Client: My target is antibiotic biosynthesis monooxygenase: MIARLWHGRTPTEKADDYLAFLQQRALPDYRSTPGNIAAYILRRAEGEVTHFTTLTYWHSLESIEAFAGSDISQAKYYPEDADFLLEYEATVQHSELYS

My starting antibody Fv is: VH: EVQLVQSGAEVKKPGASVKVSCKASGYTFTRSLMYWVRQAPGQGLEWIGEIEPFDGKTNFNEKFKSRATLTVDTSTSTAYLELSSLRSEDTAVYYCARGFRFDYWGQGTLVTVSS VL: DIQMTQSPSSLSASVGDRVTITCKASQNIYNNLAWFQQKPGKAPKGLIYSASKLQSGVPSRFSGSGSGTDFTLTISSLQPEDFATYYCQQYYNRPYTFGQGTKVEIK

Modelled complex:
């Protein structure tokens, strides 16, 4: 089992809208990809900036390629992200998940 | 000011196709998803699908997937819904809507399918 | 598909009344719930997103509550312009689905 973590930051005043956007757009995309096990959003306010992490679980790296393309380490962005994100982190982390 | 202006009402026979246009203005067309929703007379709302104008990626309600085509023309900021093999139960007002939460809607296009 | 069931299907009320409309999802949708208002011959208008967050420009007499499977739209003091049909909509998973609507009529 593989965990994929993406991180981004928004102005805190946009955080509620960005959460709703991620829930409506990103999470359904994850969940509809074969081999996705689960998808969650972590949110942490830090003053005027709010951190977002998408935490997704996958059967394999091959399953992630179906979502992210051949270079799975590259972050994927939606056009709407330009309305919310303070910066675009170029890469995402993958980790083996044990319980 | 964001506006979505749809094409006029259509009357079609069963088995025909219809193409509804939705011309967008007041925002960057390629920076917002476009949804299509319909409403049969006296009935509720039904999501048809969505298109990402940036790259043309679509998602459909499985009910419509075999008969619906969504396209965009970014040079005219226009989205299109084409529905083929029309049936009488396809009589409805068809709406385009922009963005998450469906925050801007077109005025609707009545499509009447009569035998 | 996630089925959304509204109650009641219709109601009659007077100006100034408190109106409550409920919406039940067939599975946990967390807070992924919107409410819409639609007047005859018009496109729907968004009222509430994320179950309880008011859309910009929506009067404060509208409120939403609930999470998981059970949700409520409340109009604290009904106004003449509030006679309309109200829809809930889930956006947890595709296809995005609407409740069947609740028609609020003048008594």
């Amino acid at each position: 089992m593989i965990a994929r973590l993406w991180h981004g930051r928004t102005p805190t005043e946009k955080a509620d809208d960005y959460l709703a956007f991620l829930q409506q757009r990103a999470l359904p995309d994850y969940r509809s990809t074969p081999g996705n096990i689960a998808a969650y959003i972590l949110r942490r306010a830090e003053g005027e900036v709010t951190h977002f992490t998408t935490l997704t679980y996958w059967h394999s790296l091959e399953s992630i390629e179906a979502f992210a393309g051949s270079d799975i380490s590259q972050a994927k962005y939606y056009p709407e992200d330009a309305d919310f994100l303070l910066e675009y982190e170029a890469t995402v982390q993958h980790s083996e998940l044990y319980s | 000011e964001v506006q979505l202006v749809q094409s006029g009402a259509e009357v079609k026979k069963p088995g025909a196709s219809v193409k509804v246009s939705c011309k967008a203005s007041g925002y960057t067309f390629t920076r917002s998803l476009m949804y299509w929703v319909r409403q049969a007379p006296g009935q509720g709302l039904e999501w048809i699908g969505e298109i990402e104008p940036f790259d043309g990626k679509t998602n459909f309600n499985e009910k419509f997937k075999s008969r619906a085509t969504l396209t965009v023309d970014t040079s005219t900021s226009t989205a299109y819904l084409e529905l083929s093999s029309l049936r009488s139960e396809d009589t409805a007002v068809y709406y385009c809507a922009r963005g998450f939460r469906f925050d801007y809607w077109g005025q609707g296009t009545l499509v009447t399918v009569s035998s | 598909d996630i089925q959304m069931t509204q109650s009641p299907s219709s109601l009659s009320a007077s100006v100034g009344d408190r109106v409550t409309i409920t919406c039940k999802a067939s599975q946990n949708i967390y807070n992924n719930l919107a409410w819409f208002q639609q007047k005859p011959g018009k496109a729907p208008k968004g009222l509430i997103y994320s179950a309880s967050k008011l859309q910009s420009g929506v009067p404060s007499r509208f409120s939403g509550s609930g999470s998981g499977t059970d949700f409520t739209l409340t109009i604290s003091s009904l106004q003449p312009e509030d006679f309309a049909t109200y829809y809930c909509q889930q956006y947890y998973n595709r296809p995005y689905t609407f409740g069947q609507g609740t028609k609020v009529e003048i008594k």

Where does it sit?

Consultant: On a mostly helical patch spanning target D16 to R31 and Y78 to F84. All structures and binding changes here are computed predictions, not observations. Numbering is sequential along each chain; binder residues are marked heavy or light, and the rest are the target's.

Client: Light N31 hydrogen-bonds to Q23, while light Y49 hydrogen-bonds to D17 and packs against A20. Tell me whether N to L at position 31 with Y to R at position 49 affects binding.

Consultant: It seems to: predicted binding weakens sharply, and no reliable pose emerges. Leucine cannot keep the hydrogen bond and arginine lacks the ring, so either may be responsible.

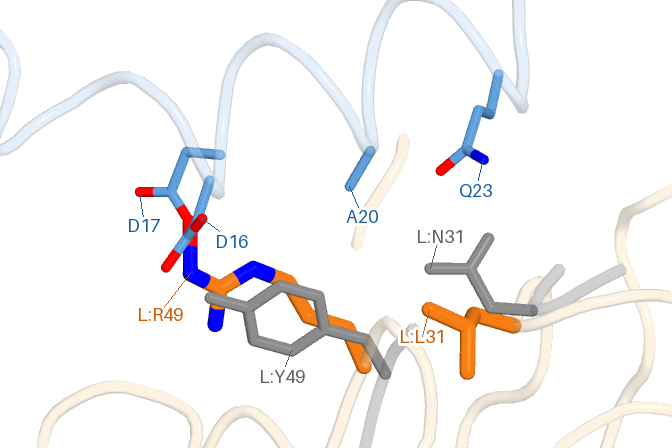
Light N31L and Y49R near target D16, D17, A20 and Q23, with old side chains gray, new ones orange and target residues blue. Only one of the repeated predictions is pictured each time, with dashes for its possible hydrogen bonds; the text goes by what most predictions agree on, which may be fewer bonds.

Client: Heavy E52 forms a salt bridge with R25, touches P79 and lies near the like-charged E80. With E to R at position 52, does the candidate bind more or less avidly?

Consultant: Far less avidly, in the prediction, with no settled pose. The reversed charge probably repels R25.

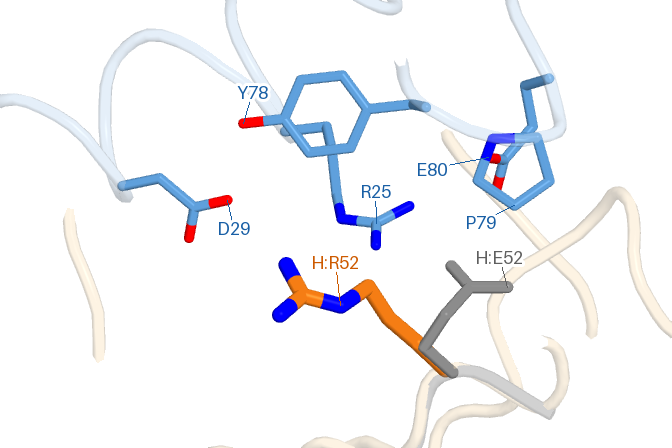
Heavy E52R on the earlier pose, near target R25, P79 and E80.

Client: Heavy R31 pairs with D83. Would R to D at position 31 hurt, alongside E to G at heavy position 52?

Consultant: Yes, it's predicted to hurt badly. The binder adopts another pose, heavy D31 grazing E62 and heavy G52 grazing P34. Losing both salt bridges plausibly unmoors it.

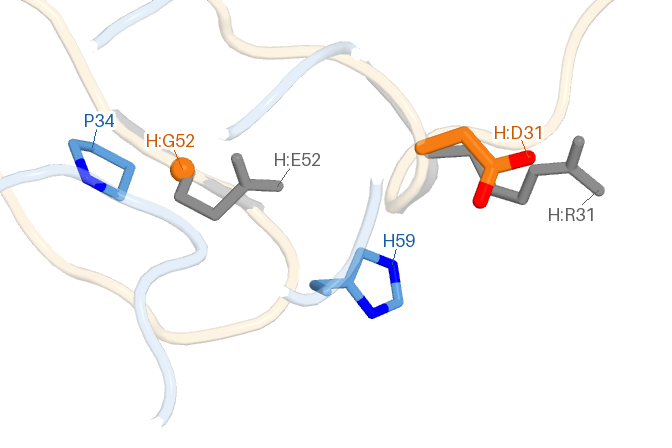
Heavy R31D and E52G near target P34 and H59, with the old binder overlaid on the new pose.

Client: Heavy T30 brushes P79, and heavy F54 rests on it. Do T to N at position 30 and F to Y at position 54 make a stronger partner?

Consultant: No, an equivalent one is predicted. Both contacts persist, and tyrosine presumably offers proline the same flat face.

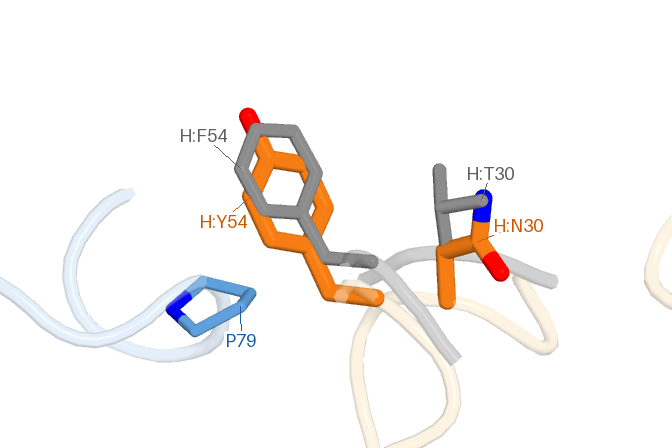
Heavy T30N and F54Y beside target P79.

Client: Light R94 pairs with D29 and packs against P28, close to the positive R25. Does R to Y at position 94 affect binding, together with R to F at heavy position 31, D83's partner?

Consultant: It seems to: modelled binding falls steeply, leaving no dependable pose. Neither ring can replace a salt bridge, which may explain it.

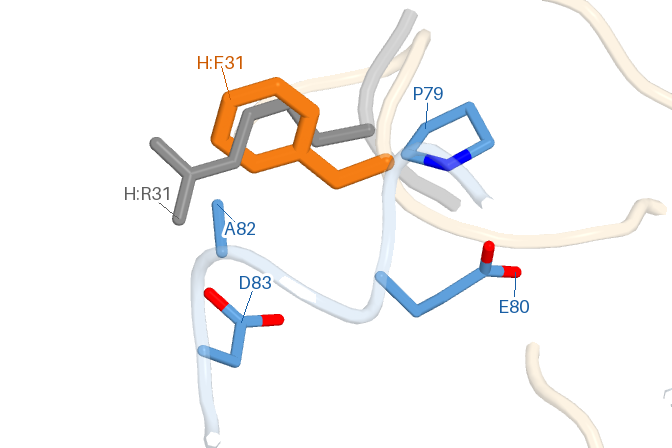
Heavy R31F on the earlier pose, near target P79, E80, A82 and D83.

Client: At those same arginines, do R to E at heavy position 31 and R to M at light position 94 bind more or less avidly?

Consultant: Much less avidly, by prediction, again without a clear pose. Glutamate would likely repel D83, and methionine offers D29 no charge.

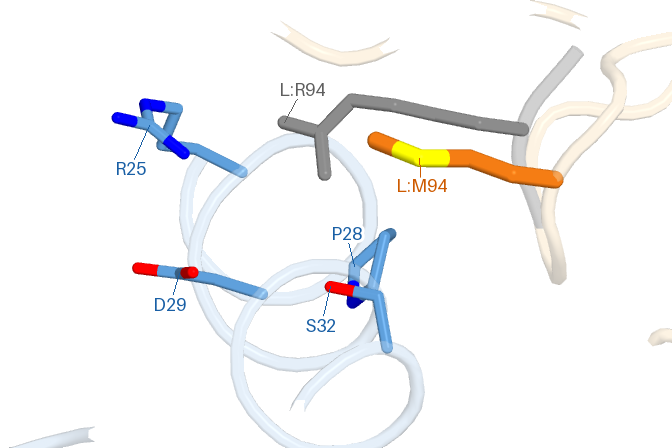
Light R94M near target R25, P28, D29 and S32.

Client: Heavy Y35 skims Q24, and light Y91 packs against it. Would Y to R at position 35 and Y to F at position 91 hurt?

Consultant: No, likely no real effect. Light F91 keeps the packing and heavy R35 hydrogen-bonds to Q24's backbone, but heavy R101 loses its bond to Q24, and heavy F100 trades D17 for Q24. These shifts may cancel.

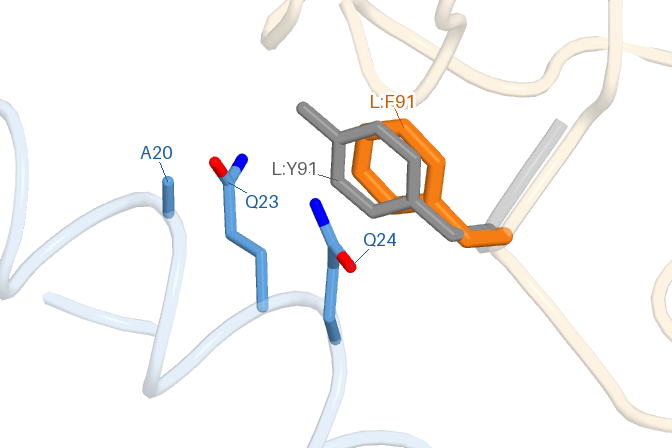
Light Y91F near target A20, Q23 and Q24.

Client: Light Y96 hydrogen-bonds to Q24's backbone and lies against P28. Could you check whether Y to F at position 96 makes a stronger partner?

Consultant: Yes, a stronger one is predicted, and it becomes the running best. The hydrogen bond goes, the ring stays on P28, and heavy F100 now packs against Q24. Perhaps removing the hydroxyl allows a snugger fit.

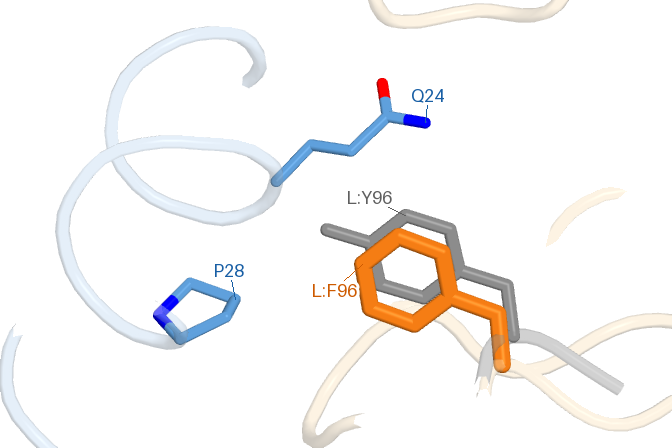
Light Y96F beside target Q24 and P28.

Client: Heavy R101 pairs with D17 and bonds through its backbone to Q24; light S50 grazes A20 and Q23. Tell me whether R to K at position 101 with S to G at position 50 affects binding.

Consultant: It seems to: predicted binding improves, so both edits join the running best. Lysine keeps both interactions, and glycine makes no lasting contact. The contacts don't explain the gain.

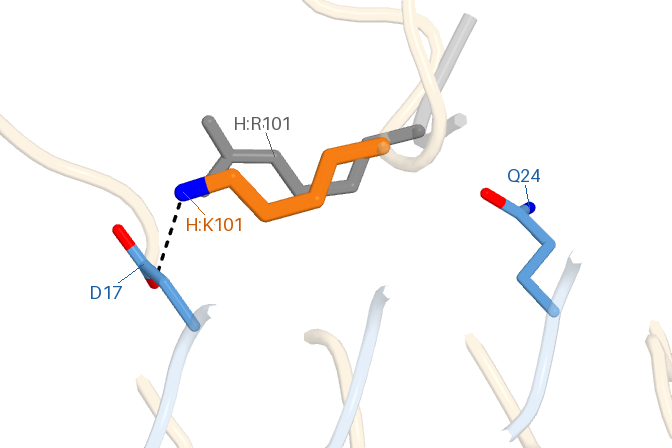
Heavy R101K beside target D17 and Q24.

Client: Light Y49 meets D17 and A20, and light F96 sits against Q24 and P28. Do Y to G at position 49 and F to Y at position 96 bind more or less avidly than the running best?

Consultant: Less avidly, the model says. Light Y96 regains its bond to Q24's backbone, but light G49 loses touch with the target. Removing that ring and undoing an earlier gain could both contribute.

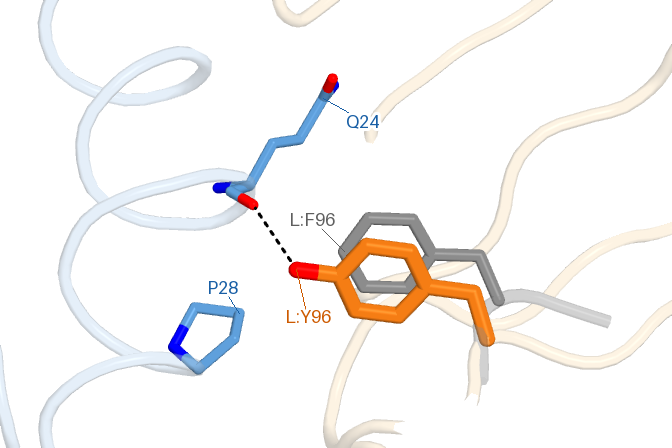
Light F96Y beside target Q24 and P28.

Client: Light N32 packs against Q23. Would N to L at position 32 hurt, with Y to K at light position 49, beside D17 and A20?

Consultant: Yes, it's predicted to hurt greatly, and no trustworthy pose remains. Lysine may substitute poorly for the ring, or leucine may not suit the polar Q23.

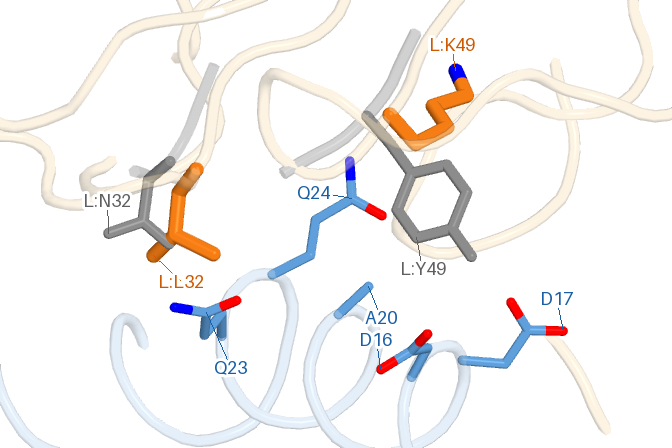
Light N32L and Y49K on the earlier pose, near target D17, A20 and Q23.

Client: Heavy L33 packs against R25 and bonds through its backbone to E80; light Y91 touches Q23 and Q24. Do L to N at position 33 and Y to D at position 91 make a stronger partner?

Consultant: Yes, a stronger one by prediction, and this is the new running best. Heavy N33 keeps those contacts and adds a hydrogen bond to R25, while light D91 retains Q24. Heavy K57 gains a salt bridge with D29, and light N93 a hydrogen bond to target R31. Polar residues may suit this polar surface, though neither edit can be credited alone.

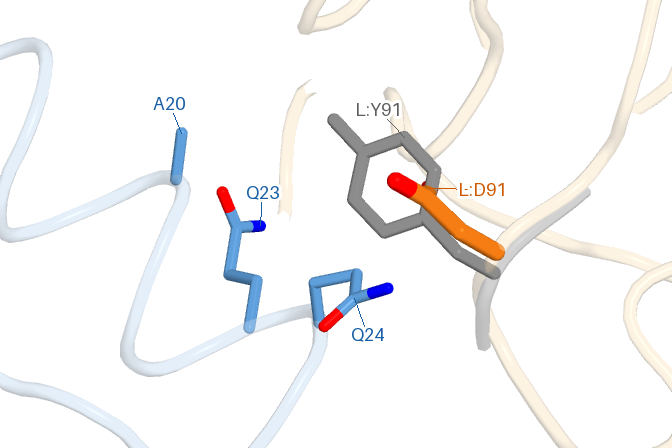
Light Y91D near target A20, Q23 and Q24.

Client: Heavy T30 brushes P79, and heavy R31 now touches A82 as well as D83. Do T to Y at position 30 and R to Y at position 31 affect binding?

Consultant: They seem to: computed binding weakens greatly, with no convincing pose. The lost salt bridge is a likely cause, though the added bulk could matter.

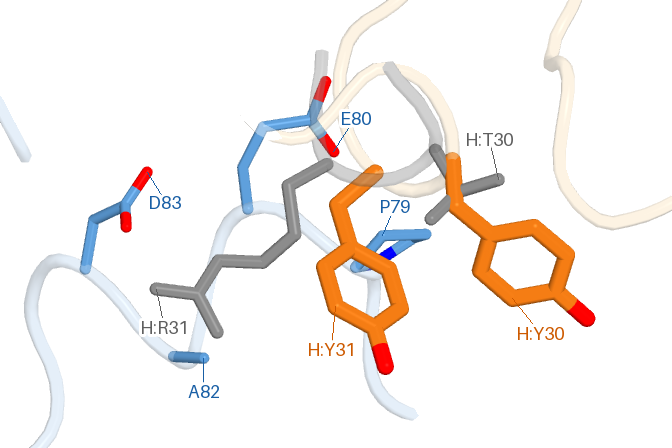
Heavy T30Y and R31Y on the earlier pose, near target P79, A82 and D83.

Client: Heavy F102 only skims Q24. With F to W at position 102, is binding more or less avid?

Consultant: Less avid, as modelled. Tryptophan still only skims Q24, while heavy N33 loses its bond to R25 and heavy E52 shifts from P79 toward the like-charged D29. The larger ring may displace its neighbours.

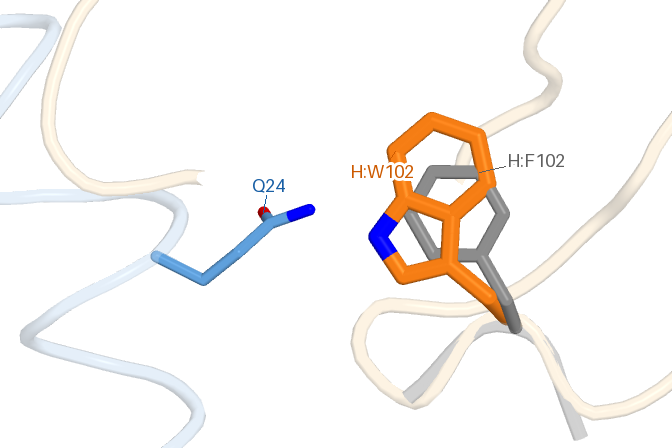
Heavy F102W beside target Q24.

Client: Would Y to R at light position 49 hurt on its own, replacing the ring against D17 and A20?

Consultant: Yes, it's predicted to hurt severely, leaving no reliable pose. A positive charge near D17 apparently cannot stand in for tyrosine.

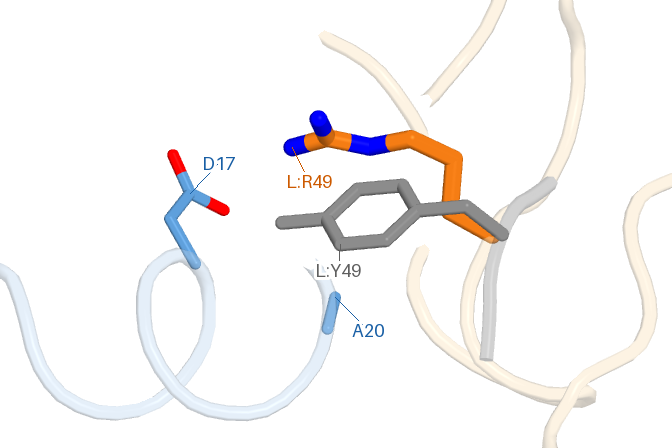
Light Y49R on the earlier pose, near target D17 and A20.

Client: Heavy Y35 now hydrogen-bonds to Q24, and heavy F54 rests on P79. Do Y to E at position 35 and F to I at position 54 make a stronger partner?

Consultant: No, a weaker one is expected. Isoleucine still meets P79, but glutamate merely grazes Q24, and heavy N33 loses its backbone bond to E80. Shorter reach or the missing rings may loosen the fit.

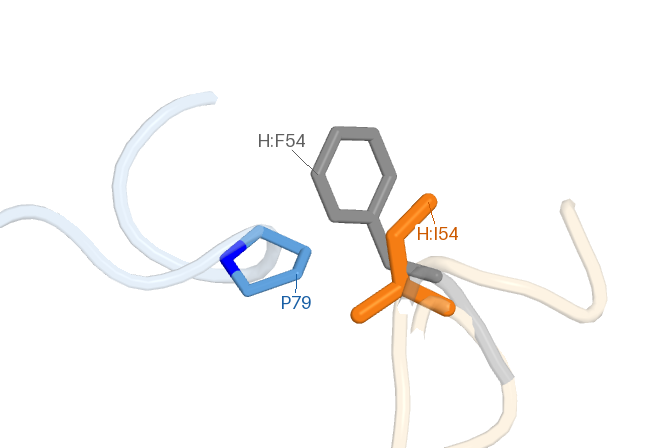
Heavy F54I beside target P79.

Client: Tell me whether Y to L at light position 49, against D17 and A20, affects binding.

Consultant: It seems to: predicted binding drops sharply, and the pose is unresolved. Leucine cannot hydrogen-bond to D17, but the glycine candidate lost that bond and suffered less, so poor shape may also matter.

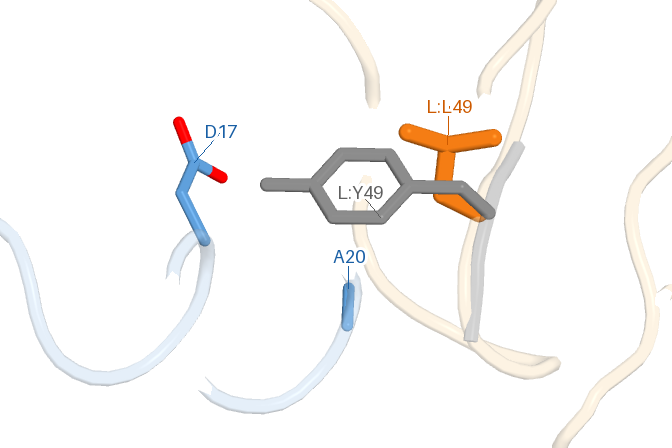
Light Y49L on the earlier pose, near target D17 and A20.

Client: Heavy G99 has no lasting target contact, and light N31 hydrogen-bonds to Q23. Do G to I at position 99 and N to K at position 31 bind more or less avidly?

Consultant: Far less avidly, in the prediction. Isoleucine just brushes Q24, lysine loses Q23, and heavy Y35 loses its bond to Q24. Crowding and the lost bonds are both plausible causes.

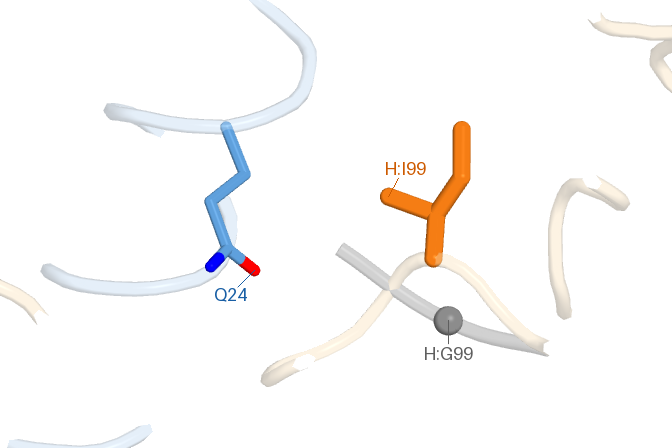
Heavy G99I near target Q24, with the old binder overlaid on the new pose.

Client: Which design is best overall?

Consultant: The one carrying heavy N33 and K101 with light G50, D91 and F96. It has a confidently modelled interface and is predicted to bind far better than the start: VH: EVQLVQSGAEVKKPGASVKVSCKASGYTFTRSNMYWVRQAPGQGLEWIGEIEPFDGKTNFNEKFKSRATLTVDTSTSTAYLELSSLRSEDTAVYYCARGFKFDYWGQGTLVTVSS VL: DIQMTQSPSSLSASVGDRVTITCKASQNIYNNLAWFQQKPGKAPKGLIYGASKLQSGVPSRFSGSGSGTDFTLTISSLQPEDFATYYCQQDYNRPFTFGQGTKVEIK

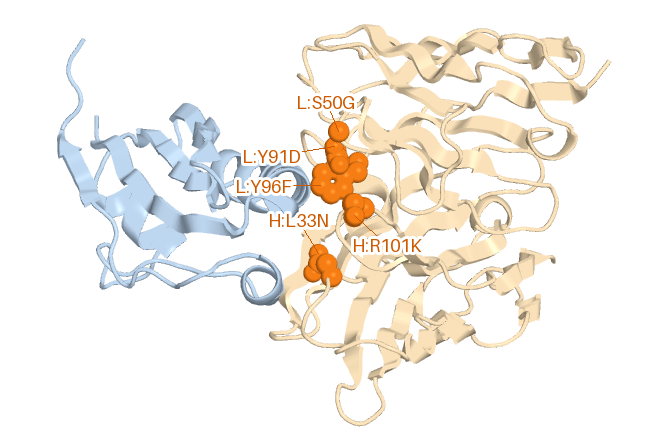
The final complex, with the target pale blue, the binder pale orange and side chains that differ from the start as orange spheres.

Client: What does this target want from a binder?

Consultant: The predictions favor charged partners around an aromatic centre. Keep positive side chains at heavy 31 for D83, heavy 101 for D17, light 53 for D16, and heavy 57 and light 94 for D29, with acidic heavy E52 facing R25. Keep heavy F100 against A20, F21 and F84, phenylalanine at light 96 on P28, and phenylalanine or tyrosine at heavy 54 on P79.

They also favor tyrosine at light 49 for D17 and A20, polar light N31 for Q23, and heavy N33 together with light D91. Avoid reversing or removing the paired charges, replacing light Y49, or adding bulk at heavy 102 and possibly heavy 99. The evidence is firmest for heavy 52 and 102 and light 49 and 96, where edits appear alone.